Nanobody variants against D,D-heptose 1,7-bisphosphate phosphatase

The target is D,D-heptose 1,7-bisphosphate phosphatase from Actinomycetes.

Target sequence: MDTARDVHGGDTASEPSTRMTEGLPGLAFDLVLLDRDGVLNRDLARGVRHQSDWEWLPEAREAVRMLSESGTRMMVVTNQANIGRGLLARAELNAIHRRMIDGLRPVRFSLDDVFACPHTPDDGCLCRKPRPGMILAALKRAQVRPDRTLLIGDQESDIAAAQAAGCWAIHVRSGKGDPPEDARAGHLGSACDLLSVVRSLHGSDRPGTARPNQG

Starting nanobody (VHH), numbered sequentially rather than by an antibody scheme: QVQLQESGGGLVQPGGSLRLSCAASGFTSNDWFLYWVRQAPGEGREWVSVIDLDDGSTYYADSVKGRFTIARDNVKNTLYLLMDSLKSDDTAVYYCAALNYEGALVLGRHHWGQGTQVTVSS

The two are predicted to dock like this:
Amino acid sequence: MDTARDVHGGDTASEPSTRMTEGLPGLAFDLVLLDRDGVLNRDLARGVRHQSDWEWLPEAREAVRMLSESGTRMMVVTNQANIGRGLLARAELNAIHRRMIDGLRPVRFSLDDVFACPHTPDDGCLCRKPRPGMILAALKRAQVRPDRTLLIGDQESDIAAAQAAGCWAIHVRSGKGDPPEDARAGHLGSACDLLSVVRSLHGSDRPGTARPNQG
Amino acid sequence: QVQLQESGGGLVQPGGSLRLSCAASGFTSNDWFLYWVRQAPGEGREWVSVIDLDDGSTYYADSVKGRFTIARDNVKNTLYLLMDSLKSDDTAVYYCAALNYEGALVLGRHHWGQGTQVTVSS
Repeated sequence: MDTARDVHGGDTASEPSTRMTEGLPGLAFDLVLLDRDGVLNRDLARGVRHQSDWEWLPEAREAVRMLSESGTRMMVVTNQANIGRGLLARAELNAIHRRMIDGLRPVRFSLDDVFACPHTPDDGCLCRKPRPGMILAALKRAQVRPDRTLLIGDQESDIAAAQAAGCWAIHVRSGKGDPPEDARAGHLGSACDLLSVVRSLHGSDRPGTARPNQG
Repeated sequence: QVQLQESGGGLVQPGGSLRLSCAASGFTSNDWFLYWVRQAPGEGREWVSVIDLDDGSTYYADSVKGRFTIARDNVKNTLYLLMDSLKSDDTAVYYCAALNYEGALVLGRHHWGQGTQVTVSS
């Protein structure tokens, strides 16, 4: 299989930029899936339940801007159990996500790019991470292969959901979760935050930076 | 209206095999994931396997990869789970389930069968 090595430049043209291929050996991403809480916005003990609770993590918007300029498509996949608990109405979640989208301008993002699971852990649903349901729905919407998709999340459940769907994953320490064990297939490592991940995807140009024992 | 009915559960010894069936009808589009999900006593529901009704793509939980196979007969609208090399840890009620994946929020109705008991014991 001729993987992303055919893409030589990290251009910002409308064609998908493959600067990530140059920074990661043999890997190219057409889609990046972002967890919300702990990746884009500050995670709160009670959760974000009103749009006034929204607080951007430092440099999260810069990171999204850089991904967008590289031509990478982005979607959000988020567990929102407060809906199932009756502590957050669907309309208020939409208002929170509209505030998120407004804060990302001029990066083009819409409610159709956001997948949210409303269920509690006890509901036994099909979509809540670590189950792959939201990721599979996002892949179908984007028409992108799992092996060309990267999930960036702050909890082990994010990494497990990506693995279940056949996607790559990177952990960030900007949220609540501990780094997962490195033995998990498709896990590319941990970074401080979203911006650090994006810089790693664009910045590694060194020969022999391949991870020879990682798939 | 979506209807799901499981069958094929039973008692089996470790190392044995079973085939579960789910009569799955009432879909008005192909934009559905069909799941096998299980629930052991005192535990939450755990997904087992998924098939996309539209293109037949399949996915498996790590705990069952290489031992279980999900398959669908499109003509008969029947979903199967072929379980090999069964272990005591596989003892659970097994549910057939469906999730519609249209729309930006995954708030769609989950449809569940009644469940079929699988017991793996020596």

All structures and binding outcomes here are a model's predictions, not measurements.

The first mutant combines A104Y and H110K in CDR3 and scores level with the starting design, which remains the incumbent. Position 104 only grazes the target with either side chain. The binder's H110 rests against target C125 and L126 and hydrogen bonds to the L126 backbone, whereas lysine gives up L126 and lies along D123 and C125. A positive charge near that aspartate may offset the loss, though the paired mutation leaves this uncertain.

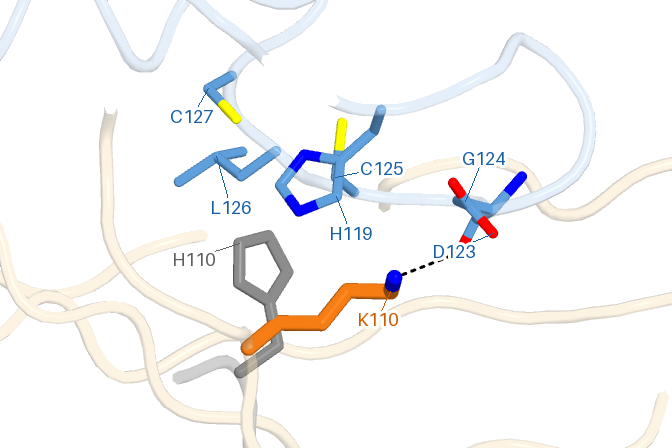
H110K, with the old side chain in gray, the new one in orange, and target residues including D123, C125 and L126 in blue. Throughout, dashed lines are the polar contacts of just the one model drawn; the text follows the consensus of the predictions, so the two can differ.

Y59G, in CDR2, sharply reduces predicted binding. The tyrosine covers L136 on a target helix, and glycine makes no lasting contact in its place. Removing the side chain probably leaves that hydrophobic spot exposed, and glycine may also loosen the binder's backbone.

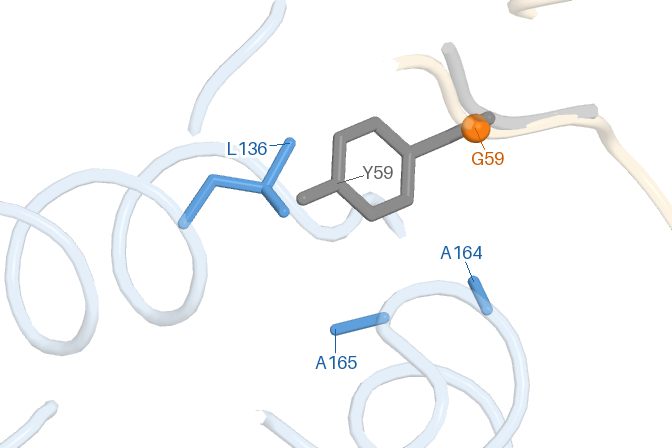
Y59G beside target L136, A164 and A165.

With Y101D in CDR3, predicted binding is essentially unchanged, and the tyrosine stays. Contact at this position moves from target K140 to A137. The binder's F33 now reaches K140, but its D54 stops packing against that lysine and its D55 loses a salt bridge to it. These gains and losses seem to cancel.

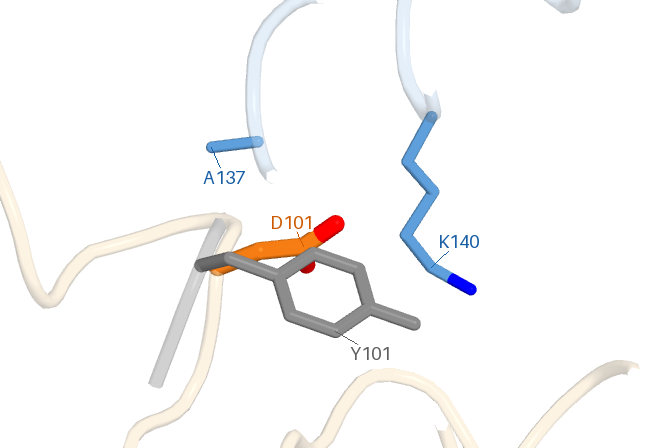
Y101D with target A137 and K140.

H110W ranks far below the incumbent. Histidine fits against the target's C125 and L126, but the tryptophan mutant cannot be placed reliably, so there are no new contacts to interpret. The larger ring may simply be too bulky beside this target loop.

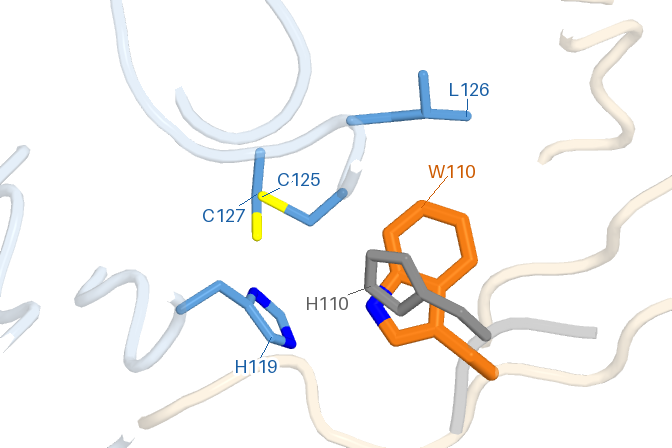
H110W near target H119, C125, L126 and C127.

The calculation strongly disfavors H110F. Phenylalanine lies against target H119, G124 and C125, without histidine's packing on L126 or its hydrogen bond to that backbone. The lysine mutant also lacks those contacts and holds its rank, so their loss is unlikely to be the whole explanation. A rigid, nonpolar ring probably suits this site less well than a polar side chain.

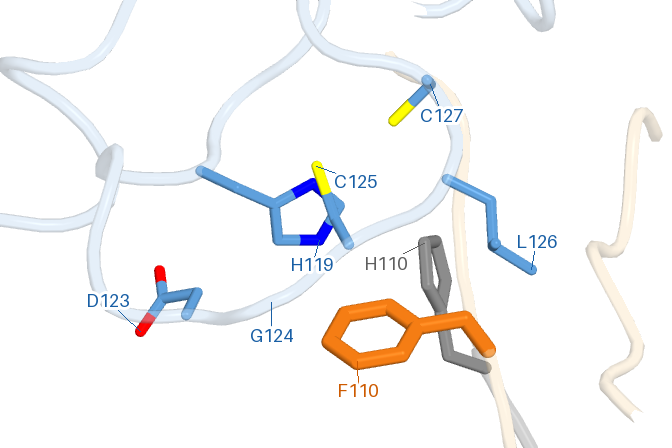
H110F with target H119 and the loop from D123 to C127.

Y35I, in CDR1, scores below the incumbent. Both side chains touch target L126, so the contacts alone do not explain the drop. One possibility is that a broad aromatic ring covers the leucine more fully than a shorter, branched side chain can.

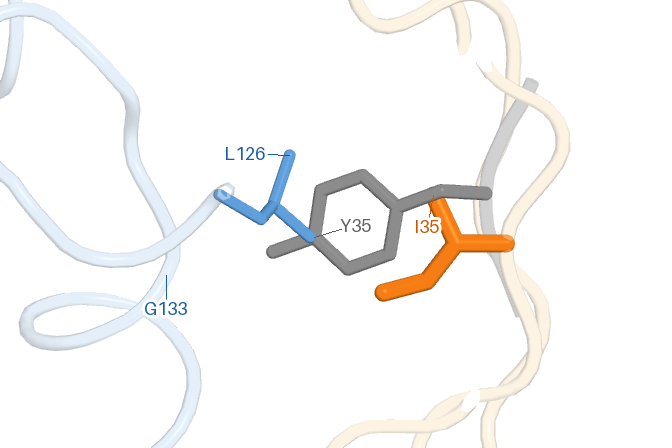
Y35I next to target L126 and G133.

For Y59K, predicted binding is reduced. Lysine leaves target L136 for A165, and a new contact between binder L105 and target V114 does not make up the difference. As with glycine, the likely cost is the loss of nonpolar cover over L136.

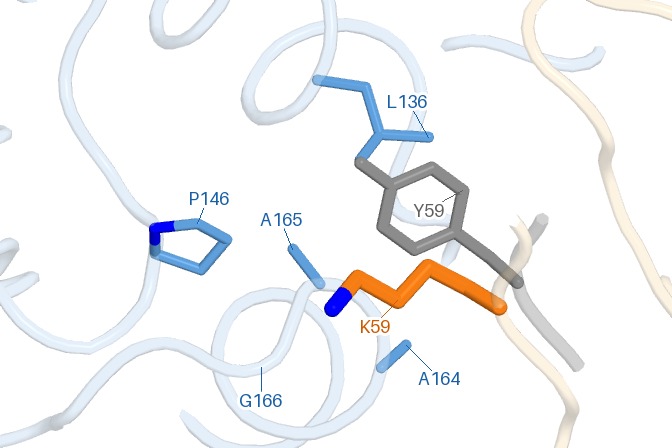
Y59K among target L136, A164, A165 and G166.

Y59F ranks alongside the incumbent and is not carried forward. Phenylalanine meets target L136 as tyrosine does, while binder Y101 picks up a contact with target A137. The hydroxyl at position 59 therefore looks dispensable, as expected if the side chain's job is hydrophobic packing.

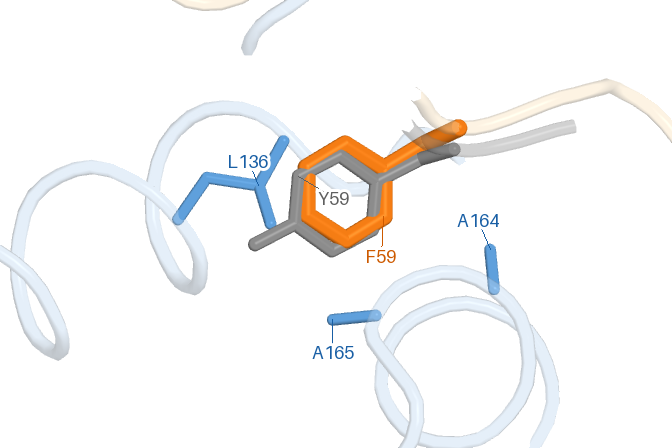
Y59F beside target L136, A164 and A165.

Together, the CDR3 mutations L105T and H110D improve predicted binding, and this mutant becomes the incumbent. L105 only brushes the target, whereas T105 forms a backbone-to-backbone hydrogen bond with A116 on a target strand. Threonine's preference for extended conformations may help that pairing. D110 no longer packs against target L126, but keeps the C125 contact and the hydrogen bond to the L126 backbone. Framework R45 also gains a hydrogen bond to the backbone of target D123. Neither mutation is tested alone, so the credit belongs to the pair.

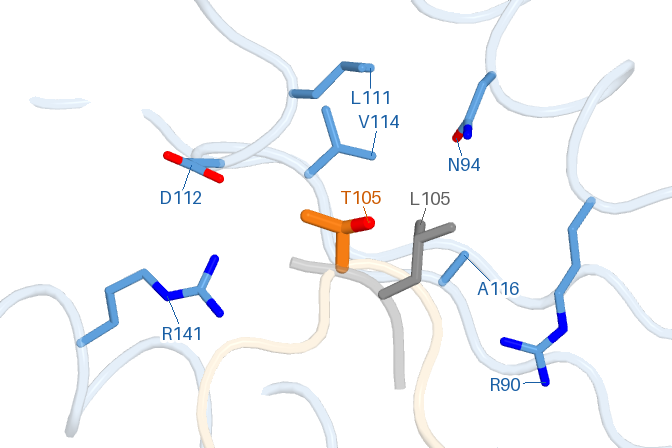
L105T with target R90, N94, V114 and A116 among the residues shown.

F33I in CDR1 with L107I in CDR3 scores far below the new incumbent. F33 spans target L126, L136 and A137, of which isoleucine keeps just L136. L107 sits against target C127 and M134 and pairs its backbone with A116, while I107 only skims R90, P118 and C127. Both replacements are still hydrophobic, which suggests that shape matters, although the loss cannot be divided between them.

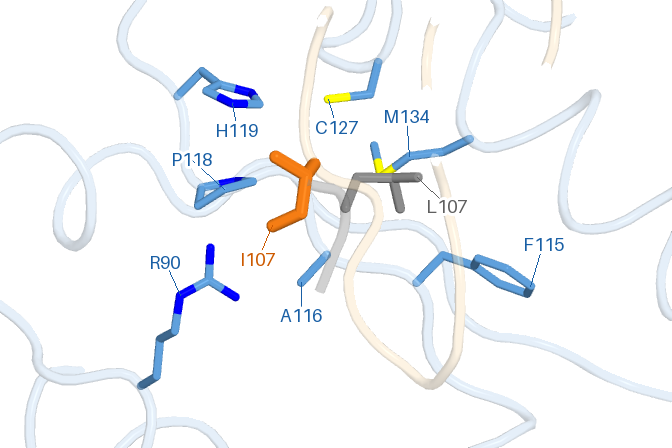
L107I near target A116, P118, C127 and M134.

L107G on its own is disfavored by the calculation. Leucine's contacts with target C127 and M134 and its backbone bond to A116 give way to a glancing touch on P118, and binder V106 loses its own packing against P118. The leucine side chain appears to anchor this stretch of CDR3, holding its backbone where it can pair with the target.

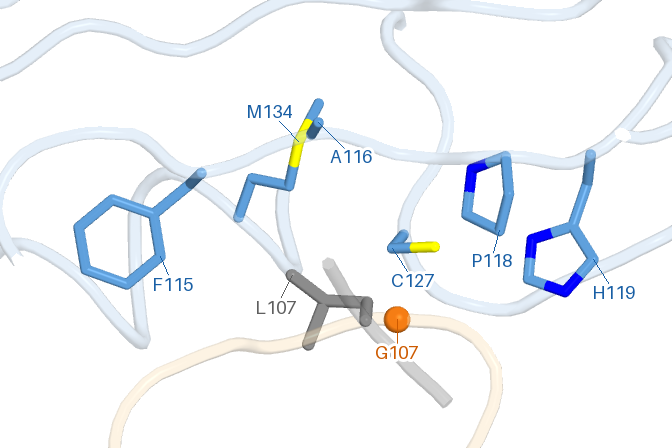
L107G with target A116, P118, C127 and M134.

Combining D52N in CDR2 with L107K gives a mutant that ranks lower. Neutral asparagine cannot keep D52's salt bridge to target K140, and K107 finds no stable partner where leucine had a nonpolar seat. The binder also loses the D55 salt bridge to K140 and the hydrogen bonds from T105 to target A116 and from R45 to target D123. Either mutation could account for the drop.

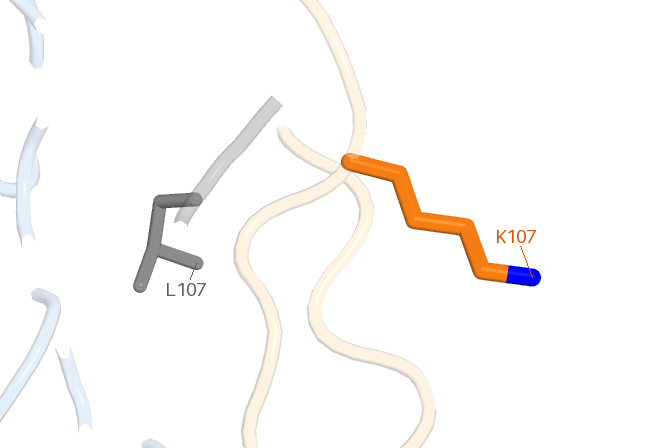
L107K, with the old binder superimposed on the new pose and no target residue near enough to draw.

T105V leaves predicted binding about where it was, so threonine is retained. Valine preserves the backbone pairing with target A116 and adds a contact with L111. The two side chains have a similar beta-branched shape, which may matter more here than threonine's hydroxyl.

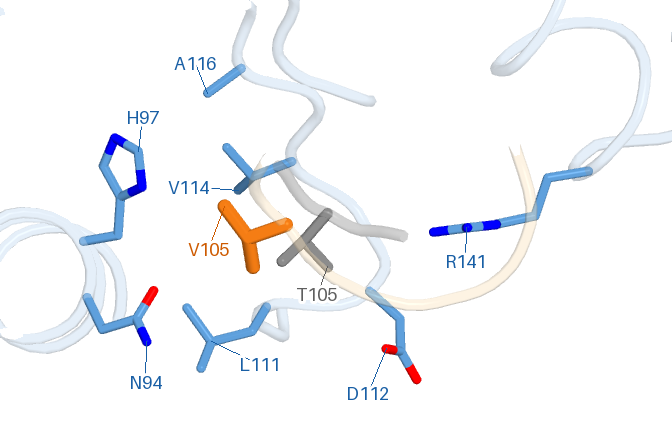
T105V among target L111, D112, V114 and A116.

The CDR2 mutation D55T reduces predicted binding. Threonine still touches target K140 but cannot form aspartate's salt bridge, and the bridge from binder D52 disappears as well. The acidic residues of this loop seem to work as a group, so that removing one charge unsettles a neighbor.

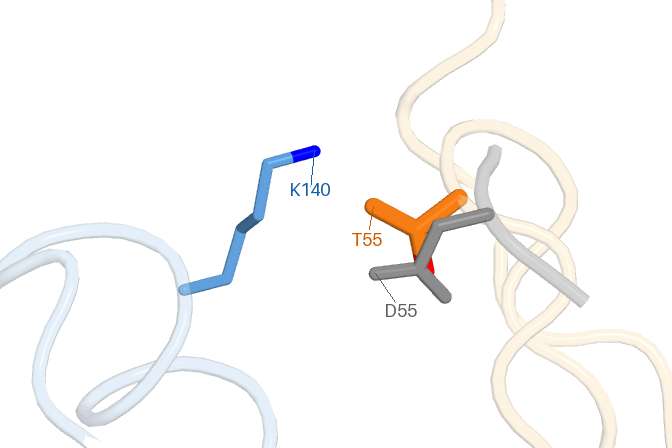
D55T and target K140.

Y59V scores above the incumbent and takes its place, joining L105T and H110D. Valine keeps the contact with target L136, while binder R45 loses its hydrogen bond to target D123 and its packing against G124. No new contact explains the gain. Taken with the glycine, lysine and phenylalanine mutants, it suggests that position 59 needs a hydrophobic side chain and that a compact one may fit best in this background.

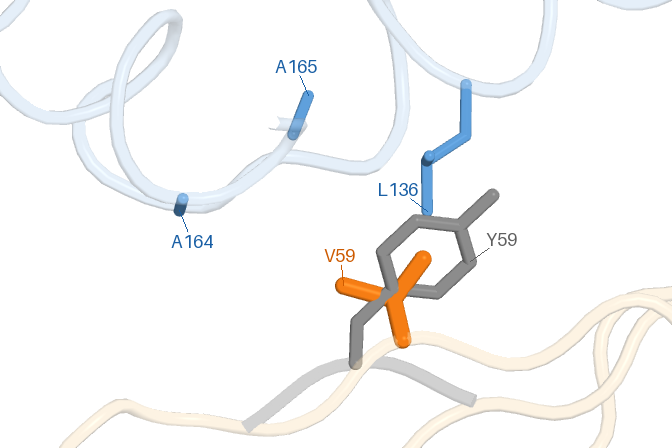
Y59V beside target L136, A164 and A165.

With Y35M, predicted binding is greatly reduced. Methionine still reaches target L126, but the binder's F33 and V50 both lose contact with it, and the only gain is binder T105 against target L111. Since isoleucine is also disfavored here, the tyrosine ring may help shape the hydrophobic cluster that receives L126.

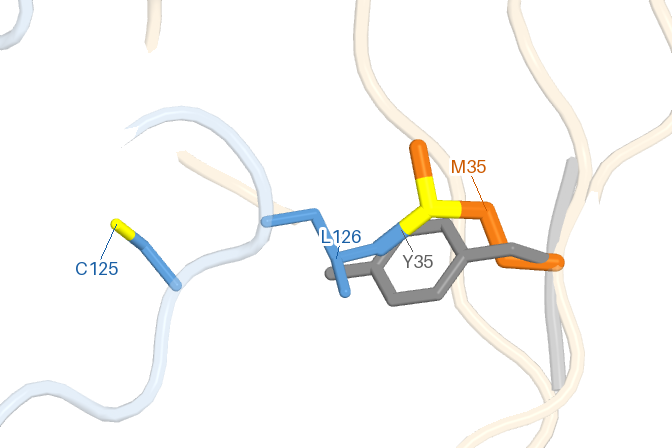
Y35M next to target C125 and L126.

D110F ranks much lower than the incumbent. The ring keeps target C125 and adds H119, but aspartate's hydrogen bond to the L126 backbone is gone and the binder shifts on the target. Binder A97 now meets L126, while F33 and V50 come away from it. As with H110F and H110W, a large hydrophobic ring seems hard to accommodate here.

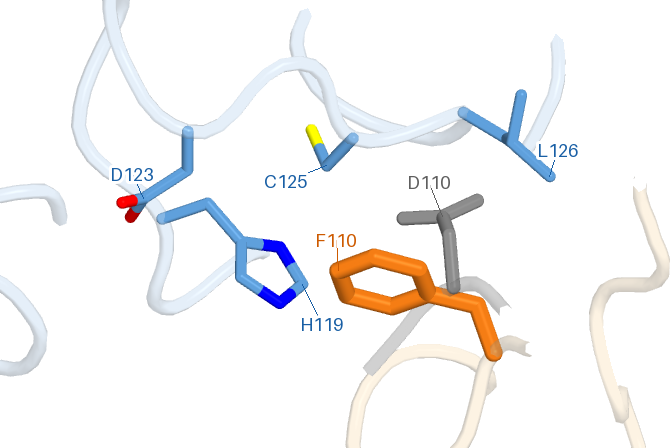
D110F with target H119, D123, C125 and L126.

E102G, in CDR3, is favored by the calculation and is carried forward. The glutamate has no consistent partner, and glycine itself scarcely reaches target R141, but the neighboring binder residue G103 gains a hydrogen bond from its backbone to that arginine. Glycine's flexibility may let the loop turn into position for this bond.

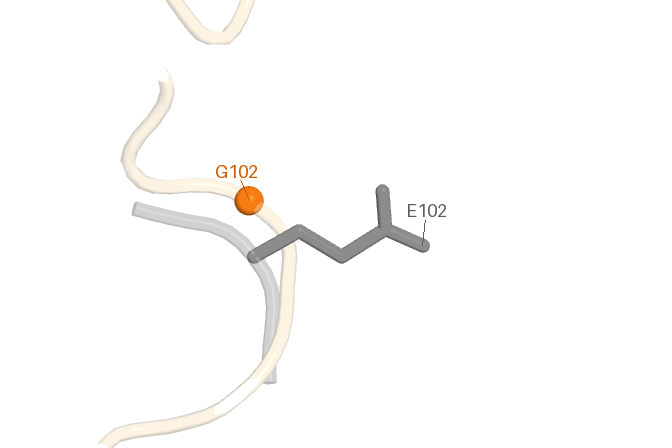
E102G, with no target residue near enough to draw.

The best design overall carries Y59V, E102G, L105T and H110D. It ranks far above the starting nanobody, and its interface is predicted with confidence.

Final sequence: QVQLQESGGGLVQPGGSLRLSCAASGFTSNDWFLYWVRQAPGEGREWVSVIDLDDGSTVYADSVKGRFTIARDNVKNTLYLLMDSLKSDDTAVYYCAALNYGGATVLGRDHWGQGTQVTVSS

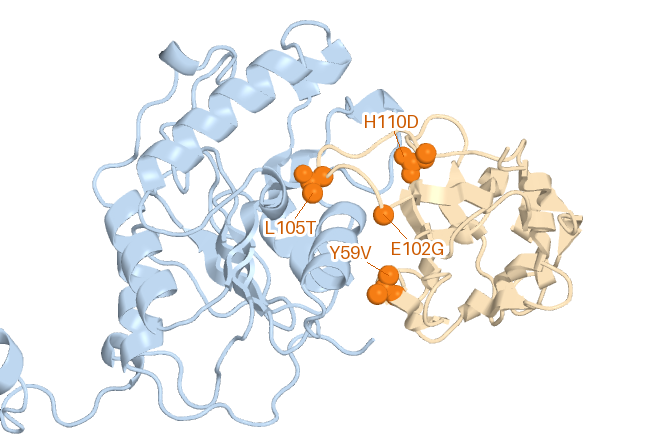
The whole final complex, with the target in pale blue, the binder in pale orange, and side chains that differ from the start as orange spheres.

Against this target, the predictions favor a hydrophobic cradle for L126, built from the binder's F33, Y35, V50 and L99. Keep the tyrosine at 35, where both aliphatic replacements rank lower, and probably the phenylalanine at 33, which is changed only in a double mutant. Target L136 calls for a nonpolar side chain at binder position 59, with valine preferred, tyrosine or phenylalanine tolerated, and glycine or lysine disfavored. Target K140 is best met by the binder's acidic cluster of D52, D54 and D55, so avoid neutralizing it.

In CDR3, the calculation favors glycine at 102, threonine or valine at 105, and leucine at 107. In the best design this stretch hydrogen bonds through its backbone to target R141 and A116, while the leucine rests against C127 and M134, and every mutant that replaces that leucine ranks lower. Binder position 110 is best kept polar, as with the aspartate that hydrogen bonds to the target's L126 backbone. Avoid phenylalanine and tryptophan there, since both sharply reduce predicted binding.